# Mutating a nanobody against a nuclear transport factor 2 family protein

The starting design is a nanobody (VHH) that sits across helices and strands of a nuclear transport factor 2 family protein from Microbacteriaceae. All structures here are computed, and the effect of each mutation is a prediction rather than a measurement.

Target sequence: MPSISAALRDLLGATDLTVEDALTRHVADDYRQSTDGTWIDRAAFAAQLTQLRGFVEHIDIEVKGELTQGASYAERHVITVTGRDGSTGSQEVYLFGEIAADGRFAWLEELTRALPTA

Starting nanobody: EVQLVESGGGVVQPGRSLRLSCAASGFTLSNYIMHWVRQAPGKGLEWIGNIDPMNITIYNPSLKSLVTISRDDSTNTLYLQMNSLRAEDTAIYYCARDKPDENSREQYFDSWGKGTLVTVSS

A model of the two together, with the target as the first chain:
Amino acid sequence: MPSISAALRDLLGATDLTVEDALTRHVADDYRQSTDGTWIDRAAFAAQLTQLRGFVEHIDIEVKGELTQGASYAERHVITVTGRDGSTGSQEVYLFGEIAADGRFAWLEELTRALPTA
Amino acid sequence: EVQLVESGGGVVQPGRSLRLSCAASGFTLSNYIMHWVRQAPGKGLEWIGNIDPMNITIYNPSLKSLVTISRDDSTNTLYLQMNSLRAEDTAIYYCARDKPDENSREQYFDSWGKGTLVTVSS
Repeated sequence: MPSISAALRDLLGATDLTVEDALTRHVADDYRQSTDGTWIDRAAFAAQLTQLRGFVEHIDIEVKGELTQGASYAERHVITVTGRDGSTGSQEVYLFGEIAADGRFAWLEELTRALPTA
Repeated sequence: EVQLVESGGGVVQPGRSLRLSCAASGFTLSNYIMHWVRQAPGKGLEWIGNIDPMNITIYNPSLKSLVTISRDDSTNTLYLQMNSLRAEDTAIYYCARDKPDENSREQYFDSWGKGTLVTVSS
């Protein structure tokens, strides 16, 4: 079963996969995503991931709920990133998307809410 | 070609709010970790916080209740909202683009602006 939390661990947590290899595994060739109303295409997402990999030391994802029905996918999670300087930030994410016929994500739409850090 | 231009500074009374802007050109803001830093008269640089491409924000713990960082991707503009301003918030405020370095835990900025002065004075 495809999951966004598993995809994020390969995209930002795995040191063995290139950004392109992780994207090819998890998202369609014409993938696009929206974060808080701003849509980007696959190439733009790859550029963002490249920058994030240079900053993020590791991630922690707590899945709060996940649902798949037909091609429709939904997930709620809290992601905490630890930067290379030891600083941390957390975000609650609600996402909805579509799984393509080949089992990769066709698109995602996310709403995010910043969480306080300790 | 990469340019960052801060604006929105000025003289404000204690307790008021102020929103600073950072207009970026020559690159797409949302592809980078972006920072706000400030320098009070006669003091070193103080890091305020950052925002990453996932919209995750990290703040200096001493300032986190007073500031909010956001960005508008359609205008390629970074914002710093400051609330409950105090005299000690008087400083030149800069936005900066992160340059990650795997061999160092120090933050390195490869681009930043000339700054915008905020004076909190009664």

Numbering runs sequentially along each chain, with no antibody scheme, and residues belong to the nanobody unless marked as the target's.

CDR2 forms the middle of the interface. Asp52, Pro53 and Met54 gather around target Leu52, while Ile56 and Ile58 lie against the target's strands. CDR1 meets the helix carrying target Gln48, Gln51 and Phe55. CDR3 adds polar contacts through Ser104 and Arg105.

## Step 1: p.Met54Gly, p.Ser104Arg and p.Arg105Lys

Together, these mutations are predicted to weaken binding greatly. In the starting design, Met54 rests against target Leu12 and Leu52, Ser104 makes a backbone hydrogen bond to target Arg84, and Arg105 forms a salt bridge with target Glu57. The variant has no reliable pose. Glycine removes a hydrophobic side chain and loosens the loop, a plausible cost, but the CDR3 changes may contribute too.

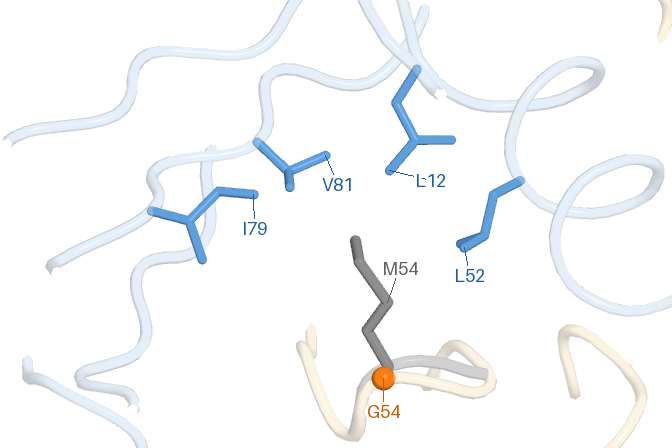
The p.Met54Gly site with target Leu12, Leu52, Ile79 and Val81, showing the old residue in gray, the new in orange and the target's in blue. Each close-up shows one of several predicted models, with close polar atoms joined by dashes; the text follows the consensus of the predictions, so the two can differ.

## Step 2: p.Ser30Thr, p.Pro53His and p.Ile56Tyr

This combination is predicted to weaken binding sharply. Ser30 hydrogen-bonds through its backbone to target Gln48, Pro53 sits against target Gln48 and Leu52, and Ile56 covers target Val81, Gly89 and Gln91. All three replacements are larger, so crowding is possible, although the variant's placement is too uncertain to show it.

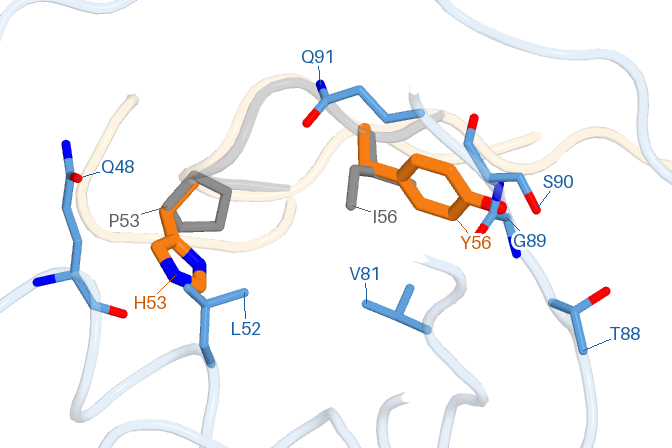
Mutations p.Pro53His and p.Ile56Tyr overlaid on the earlier pose, near target Gln48, Leu52, Val81 and Gln91.

## Step 3: p.Ile58Phe

Phenylalanine at position 58 is predicted to weaken binding. Ile58 fits against target Phe55, Ser87 and Thr88, and no dependable pose emerges once it is replaced. Both side chains are hydrophobic, which suggests that the rigid ring's size or shape is the difficulty.

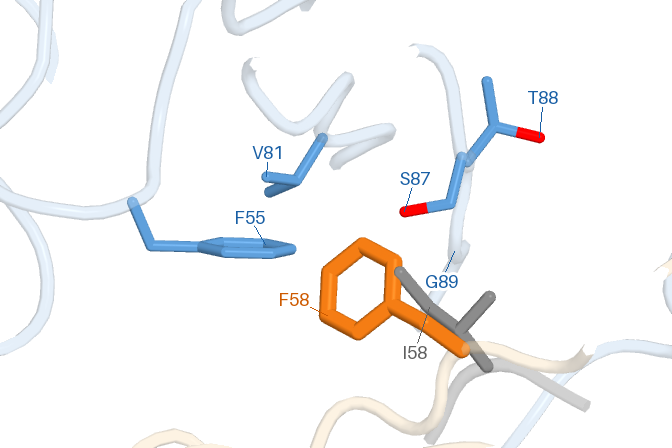
The p.Ile58Phe site with target Phe55, Val81, Ser87 and Thr88.

## Step 4: p.Pro100Asp

Aspartate here is predicted to weaken binding by a wide margin. Pro100 only grazes target Gln51 and Gly54, and the variant cannot be placed with confidence. A carboxylate may be costly to shield from water so near the helix, or the mutation may reshape CDR3.

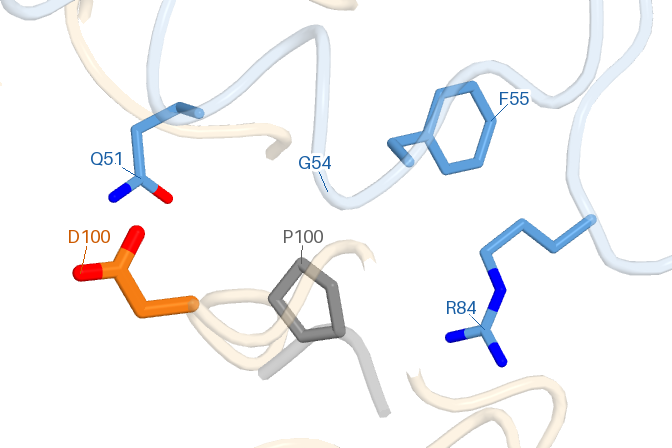
Mutation p.Pro100Asp laid onto the earlier pose, beside target Gln51, Gly54, Phe55 and Arg84.

## Step 5: p.Asp52Asn

Swapping the acid for its amide is predicted to weaken binding. The nanobody's residue 52 touches target Leu52 in both versions, so the contacts do not explain the loss. Simply removing the charge next to this nonpolar residue does not help.

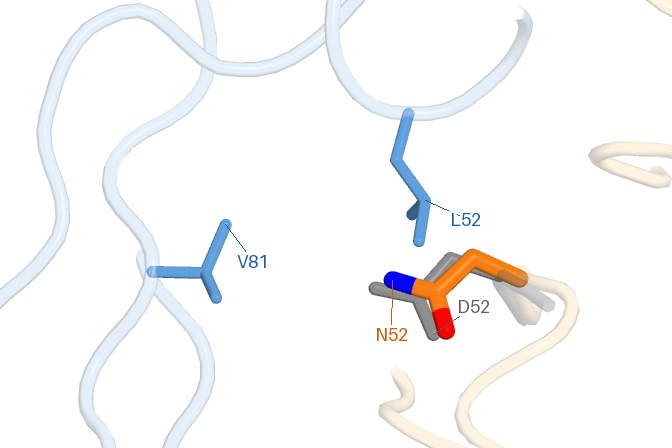
The p.Asp52Asn site with target Leu52 and Val81.

## Step 6: p.Glu102Asp

Shortening this side chain by one methylene is predicted to weaken binding severely. Glu102 has only a marginal contact with target Arg84, and the variant's pose is unresolved. The charge is unchanged, and so faint a contact does not account for the size of the effect.

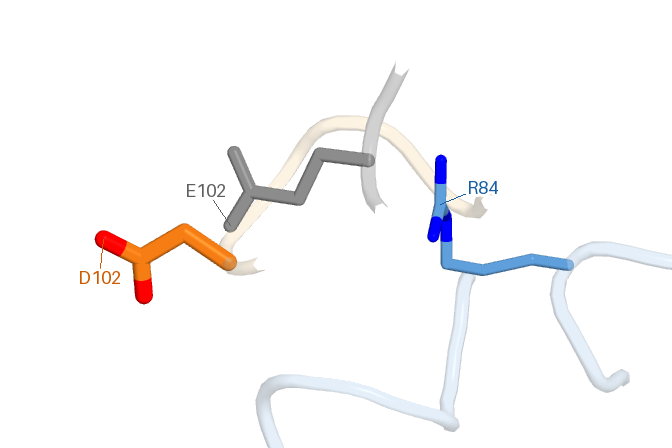
Mutation p.Glu102Asp superimposed on the earlier pose, with target Arg84.

## Step 7: p.Ile56Phe, p.Ile58Ser and p.Gln107Asn

These three are predicted to weaken binding. The isoleucines span a surface that includes target Phe55, Val81 and Gly89, while Gln107 has no consistent partner. Making one isoleucine aromatic and the other small and polar could spoil that fit, but there is no trustworthy pose, and the individual effects cannot be separated.

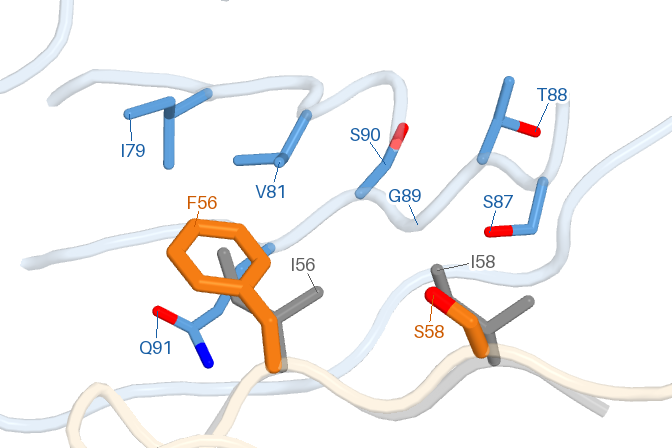
Mutations p.Ile56Phe and p.Ile58Ser with target Ile79, Val81 and Ser87 through Gln91.

## Step 8: p.Arg105Trp

Tryptophan at position 105 is predicted to weaken binding greatly. Arg105 pairs with target Glu57, a salt bridge that a neutral indole cannot make. Either the missing charge or the added bulk could matter, as the variant's position on the target is unclear.

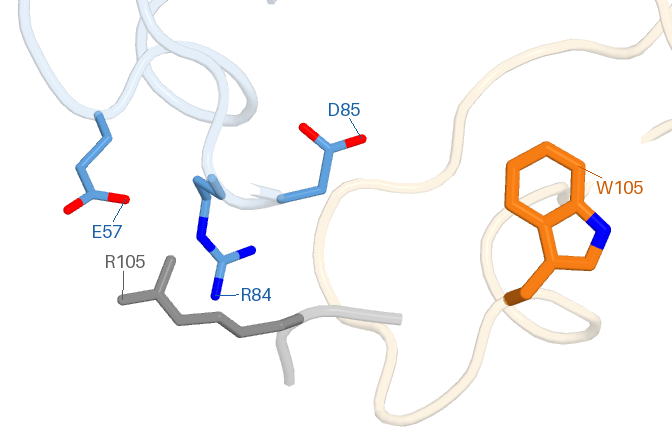
Mutation p.Arg105Trp overlaid on the earlier pose, near target Glu57, Arg84 and Asp85.

## Step 9: p.Met54Arg, p.Thr57Glu and p.Pro100Ala

This set is predicted to weaken binding substantially. Thr57 just brushes target Gly89 and Pro100 is similarly peripheral, whereas Met54 lies against target Leu12 and Leu52. Arginine's charge would suit those leucines poorly, though with three mutations and no settled pose, that remains a guess.

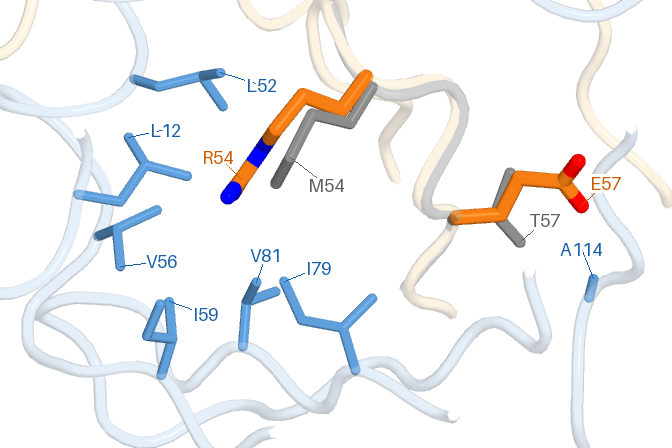
Mutations p.Met54Arg and p.Thr57Glu laid onto the earlier pose, with target Leu12, Leu52, Ile79, Val81 and Ala114.

## Step 10: p.Ile58Thr

With threonine at position 58, binding is predicted to weaken sharply. Threonine keeps isoleucine's beta branch, but offers less nonpolar surface and brings a hydroxyl to the spot beside target Phe55, Ser87 and Thr88. The pose becomes unreliable, perhaps because this site needs more hydrophobic cover.

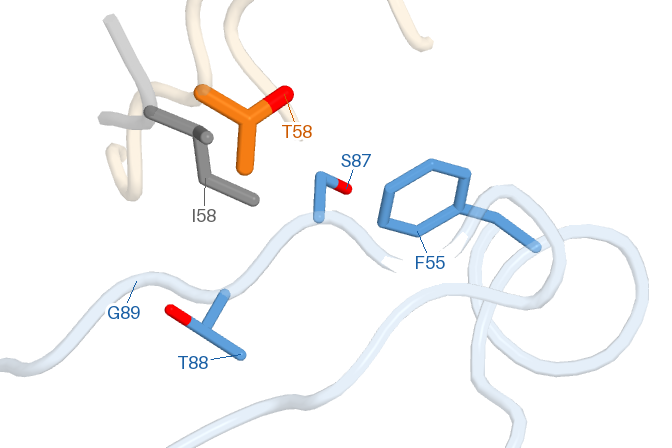
The p.Ile58Thr site with target Phe55, Ser87, Thr88 and Gly89.

## Step 11: p.Ile56Val

Trimming one carbon is predicted to weaken binding severely. Ile56 lies over target Val81, Gly89 and Gln91, and the valine variant finds no convincing placement. A glycine leaves room on a strand's surface for a partner's side chain, and valine may be too short to fill it.

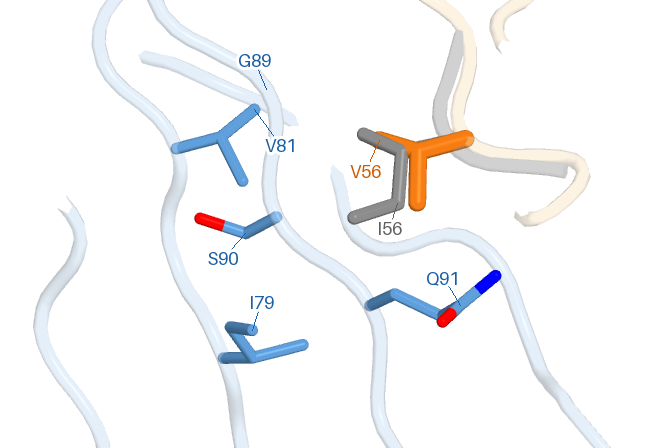
Mutation p.Ile56Val superimposed on the earlier pose, with target Ile79, Val81, Gly89 and Gln91.

## Step 12: p.Asp98Ser

Serine at position 98 is predicted to weaken binding greatly, so the starting design is still the incumbent. Asp98 hardly reaches target Phe55, and the variant's pose is uncertain. The contacts offer no explanation, although aspartate might support the base of CDR3.

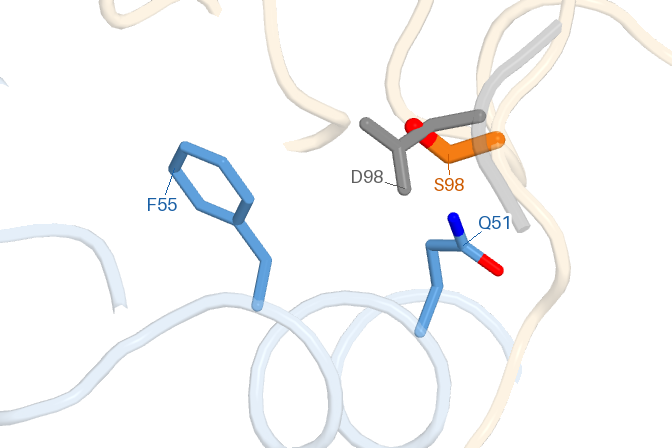
The p.Asp98Ser site with target Gln51 and Phe55.

## Step 13: p.Asn31Leu, p.Ile58Met and p.Pro100Ser

Together, these mutations are predicted to strengthen binding greatly, and the variant becomes the incumbent. Leu31 keeps the contact with target Gln48. Met58 retains target Phe55, Ser87 and Thr88 and also reaches target Val81. Ser100 settles against target Gly54, which proline only skims.

Elsewhere, Ile33 gains a backbone hydrogen bond to target Gln51 and contact with target Leu52, while framework Trp47 meets target Ser87. Flexible methionine may follow the surface better, and serine may let CDR3 approach the helix, but the gain belongs to the three as a group.

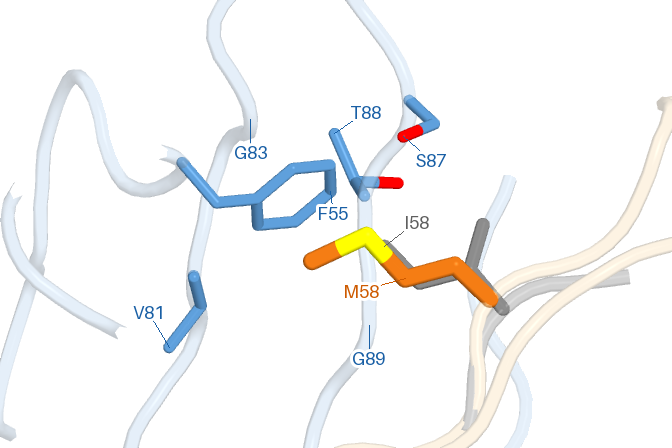
The p.Ile58Met site with target Phe55, Val81, Ser87 and Thr88.

## Step 14: p.Thr57Glu

Glutamate at position 57 is predicted to leave binding essentially unchanged, and the incumbent keeps threonine. Either residue makes only glancing contact with target Thr88, Gly89 and Ala114, so the charge can probably stay in water. This hints that the other mutations drive the loss in step 9, though the background differs.

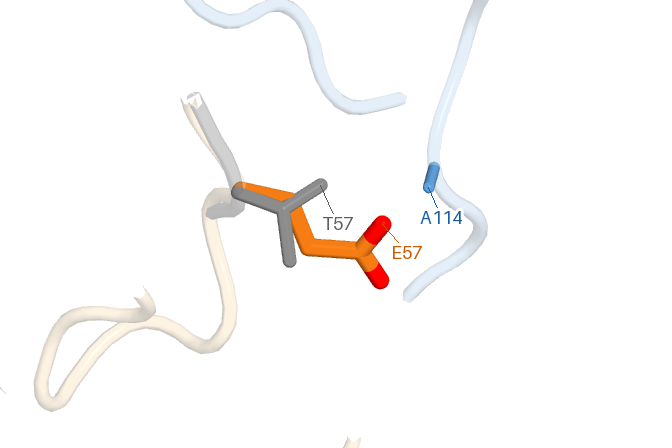
The p.Thr57Glu site with target Ala114.

## Step 15: p.Leu31Asn, p.Ser100Ala and p.Glu102Tyr

Relative to the incumbent, this trio is predicted to weaken binding sharply. Positions 31 and 100 still touch target Gln48 and Gly54, respectively. In the incumbent, Glu102 makes a main-chain hydrogen bond with the backbone of target Thr50 and lies against target Arg53, forming a salt bridge. Tyr102 holds no stable contact.

Ile33 also loses its hydrogen bond to target Gln51 and its contact with target Leu52. A looser hold on the helix is the likely cause, but no single mutation is isolated.

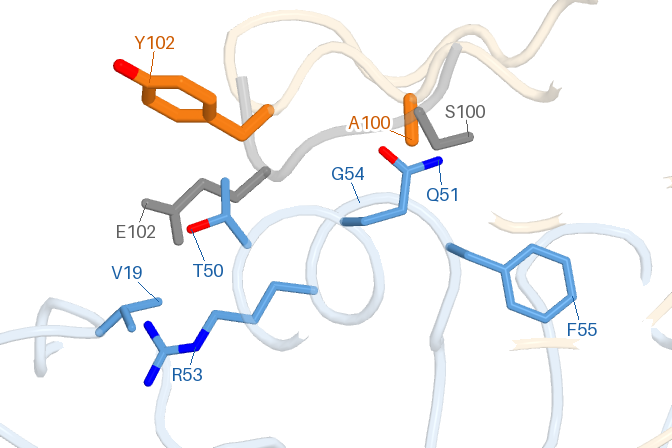
Mutations p.Glu102Tyr and p.Ser100Ala with target Thr50, Gln51, Arg53 and Gly54.

## Step 16: p.Asp52Asn

In this newer background, asparagine is again predicted to weaken binding. Contact with target Leu52 persists, as in step 5, leaving the reason unclear. Both backgrounds prefer the acid to the neutral but still polar amide.

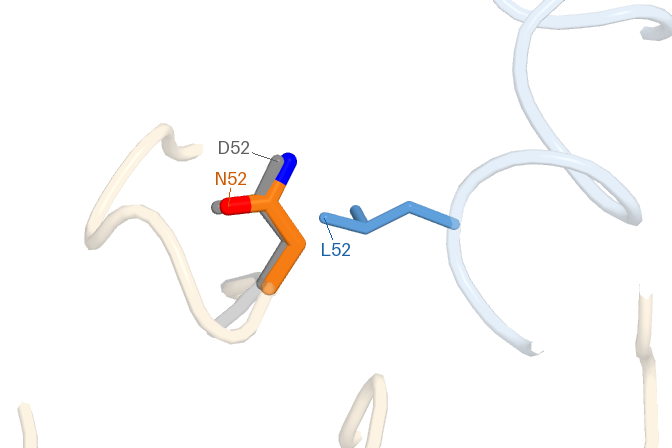
The p.Asp52Asn site beside target Leu52.

## Step 17: p.Lys99Ala

Alanine at position 99 is predicted to strengthen binding and is carried forward. Neither residue makes lasting contact with the target, so the effect is presumably indirect. Removing a long, charged side chain might help CDR3 adopt its bound shape.

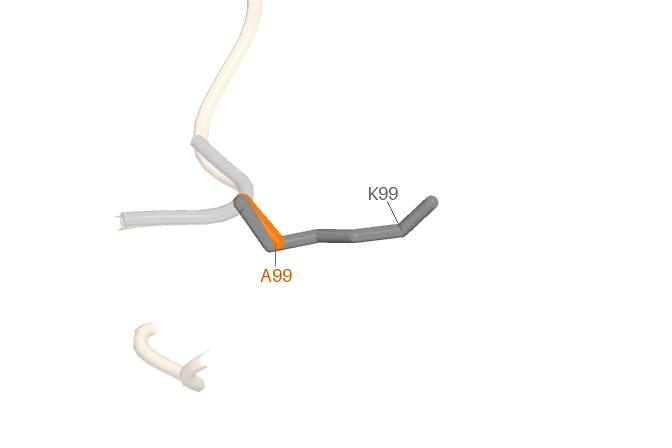
The p.Lys99Ala site, with no target residue near enough to draw.

## Step 18: p.Leu31Asn, p.Met58Leu and p.Ser100Pro

Binding is predicted to weaken greatly with these three, and the incumbent stands. Leu31 now touches target Ala44 and Gln48, whereas Asn31 adds a hydrogen bond to the glutamine but loses the alanine. Leu58 keeps methionine's other partners but misses target Val81. Pro100 gives up target Gly54 and merely brushes target Gln51, and Glu102 loses its backbone bond with target Thr50.

This nearly reverses step 13, supporting that combination without revealing which member matters most.

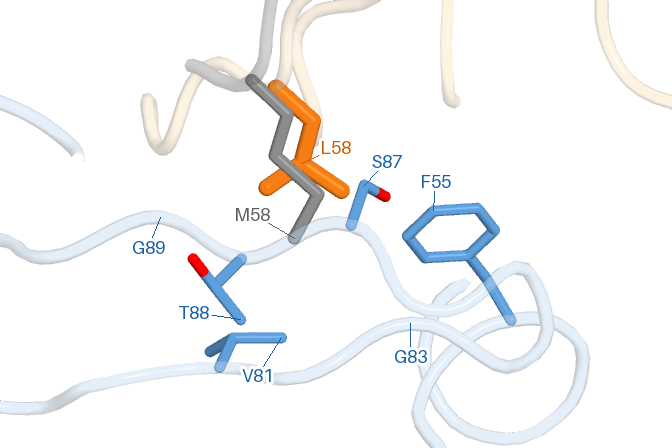
The p.Met58Leu site with target Phe55, Val81, Ser87 and Thr88.

## Step 19: p.Asp52Leu

Leucine at position 52 is predicted to strengthen binding and joins the incumbent. It keeps aspartate's contact with target Leu52 and adds target Phe55, although Met54 loses touch with target Leu12. Since asparagine also removes the charge yet fares worse than aspartate, the benefit probably comes from nonpolar packing.

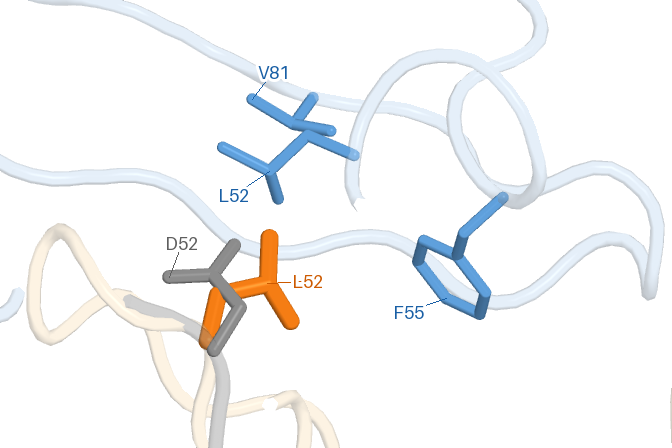
The p.Asp52Leu site with target Leu52, Phe55 and Val81.

## The resulting design and what this target favors

The best design overall carries p.Asn31Leu, p.Asp52Leu, p.Ile58Met, p.Lys99Ala and p.Pro100Ser. It is predicted to bind far more strongly than the start, with a confidently modelled interface.

Final nanobody: EVQLVESGGGVVQPGRSLRLSCAASGFTLSLYIMHWVRQAPGKGLEWIGNILPMNITMYNPSLKSLVTISRDDSTNTLYLQMNSLRAEDTAIYYCARDASDENSREQYFDSWGKGTLVTVSS

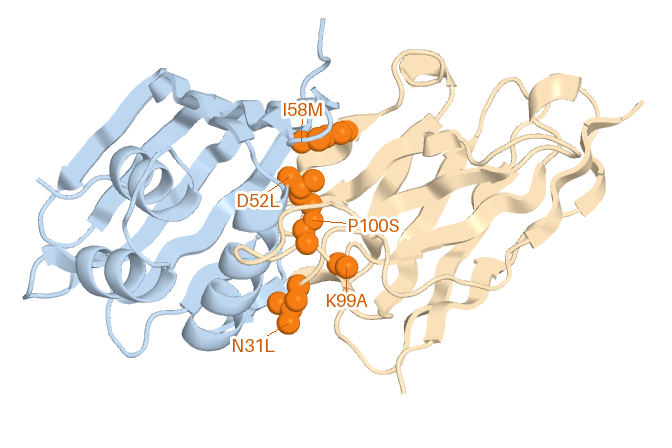
The final complex, with the target in pale blue, the nanobody in pale orange and the mutated side chains as orange spheres.

The predictions favor well-fitted, nonaromatic hydrophobic side chains over target Leu52, Phe55, Val81 and Gly89. On the nanobody, that means Ile33, Leu52, Pro53, Met54, Ile56 and Met58. Single mutations support leucine at 52 and isoleucine at 56, while Met58 is supported only together with Leu31 and Ser100.

Along the helix, they favor a close approach with backbone hydrogen bonds, from Ser30 to target Gln48, from Ile33 and Asp98 to target Gln51, and from Glu102 to target Thr50. Leu31 covers target Ala44 and Gln48, and CDR3 does best with small residues, Ala99 and Ser100, while retaining Asp98 and Glu102.

The predictions argue against asparagine at 52, valine at 56, threonine or phenylalanine at 58, serine at 98, aspartate at 100 or 102, and tryptophan at 105, although the Arg105 salt bridge is absent from the final interface. Position 57 tolerates glutamate, but light contact alone is a poor guide to which residues can safely change.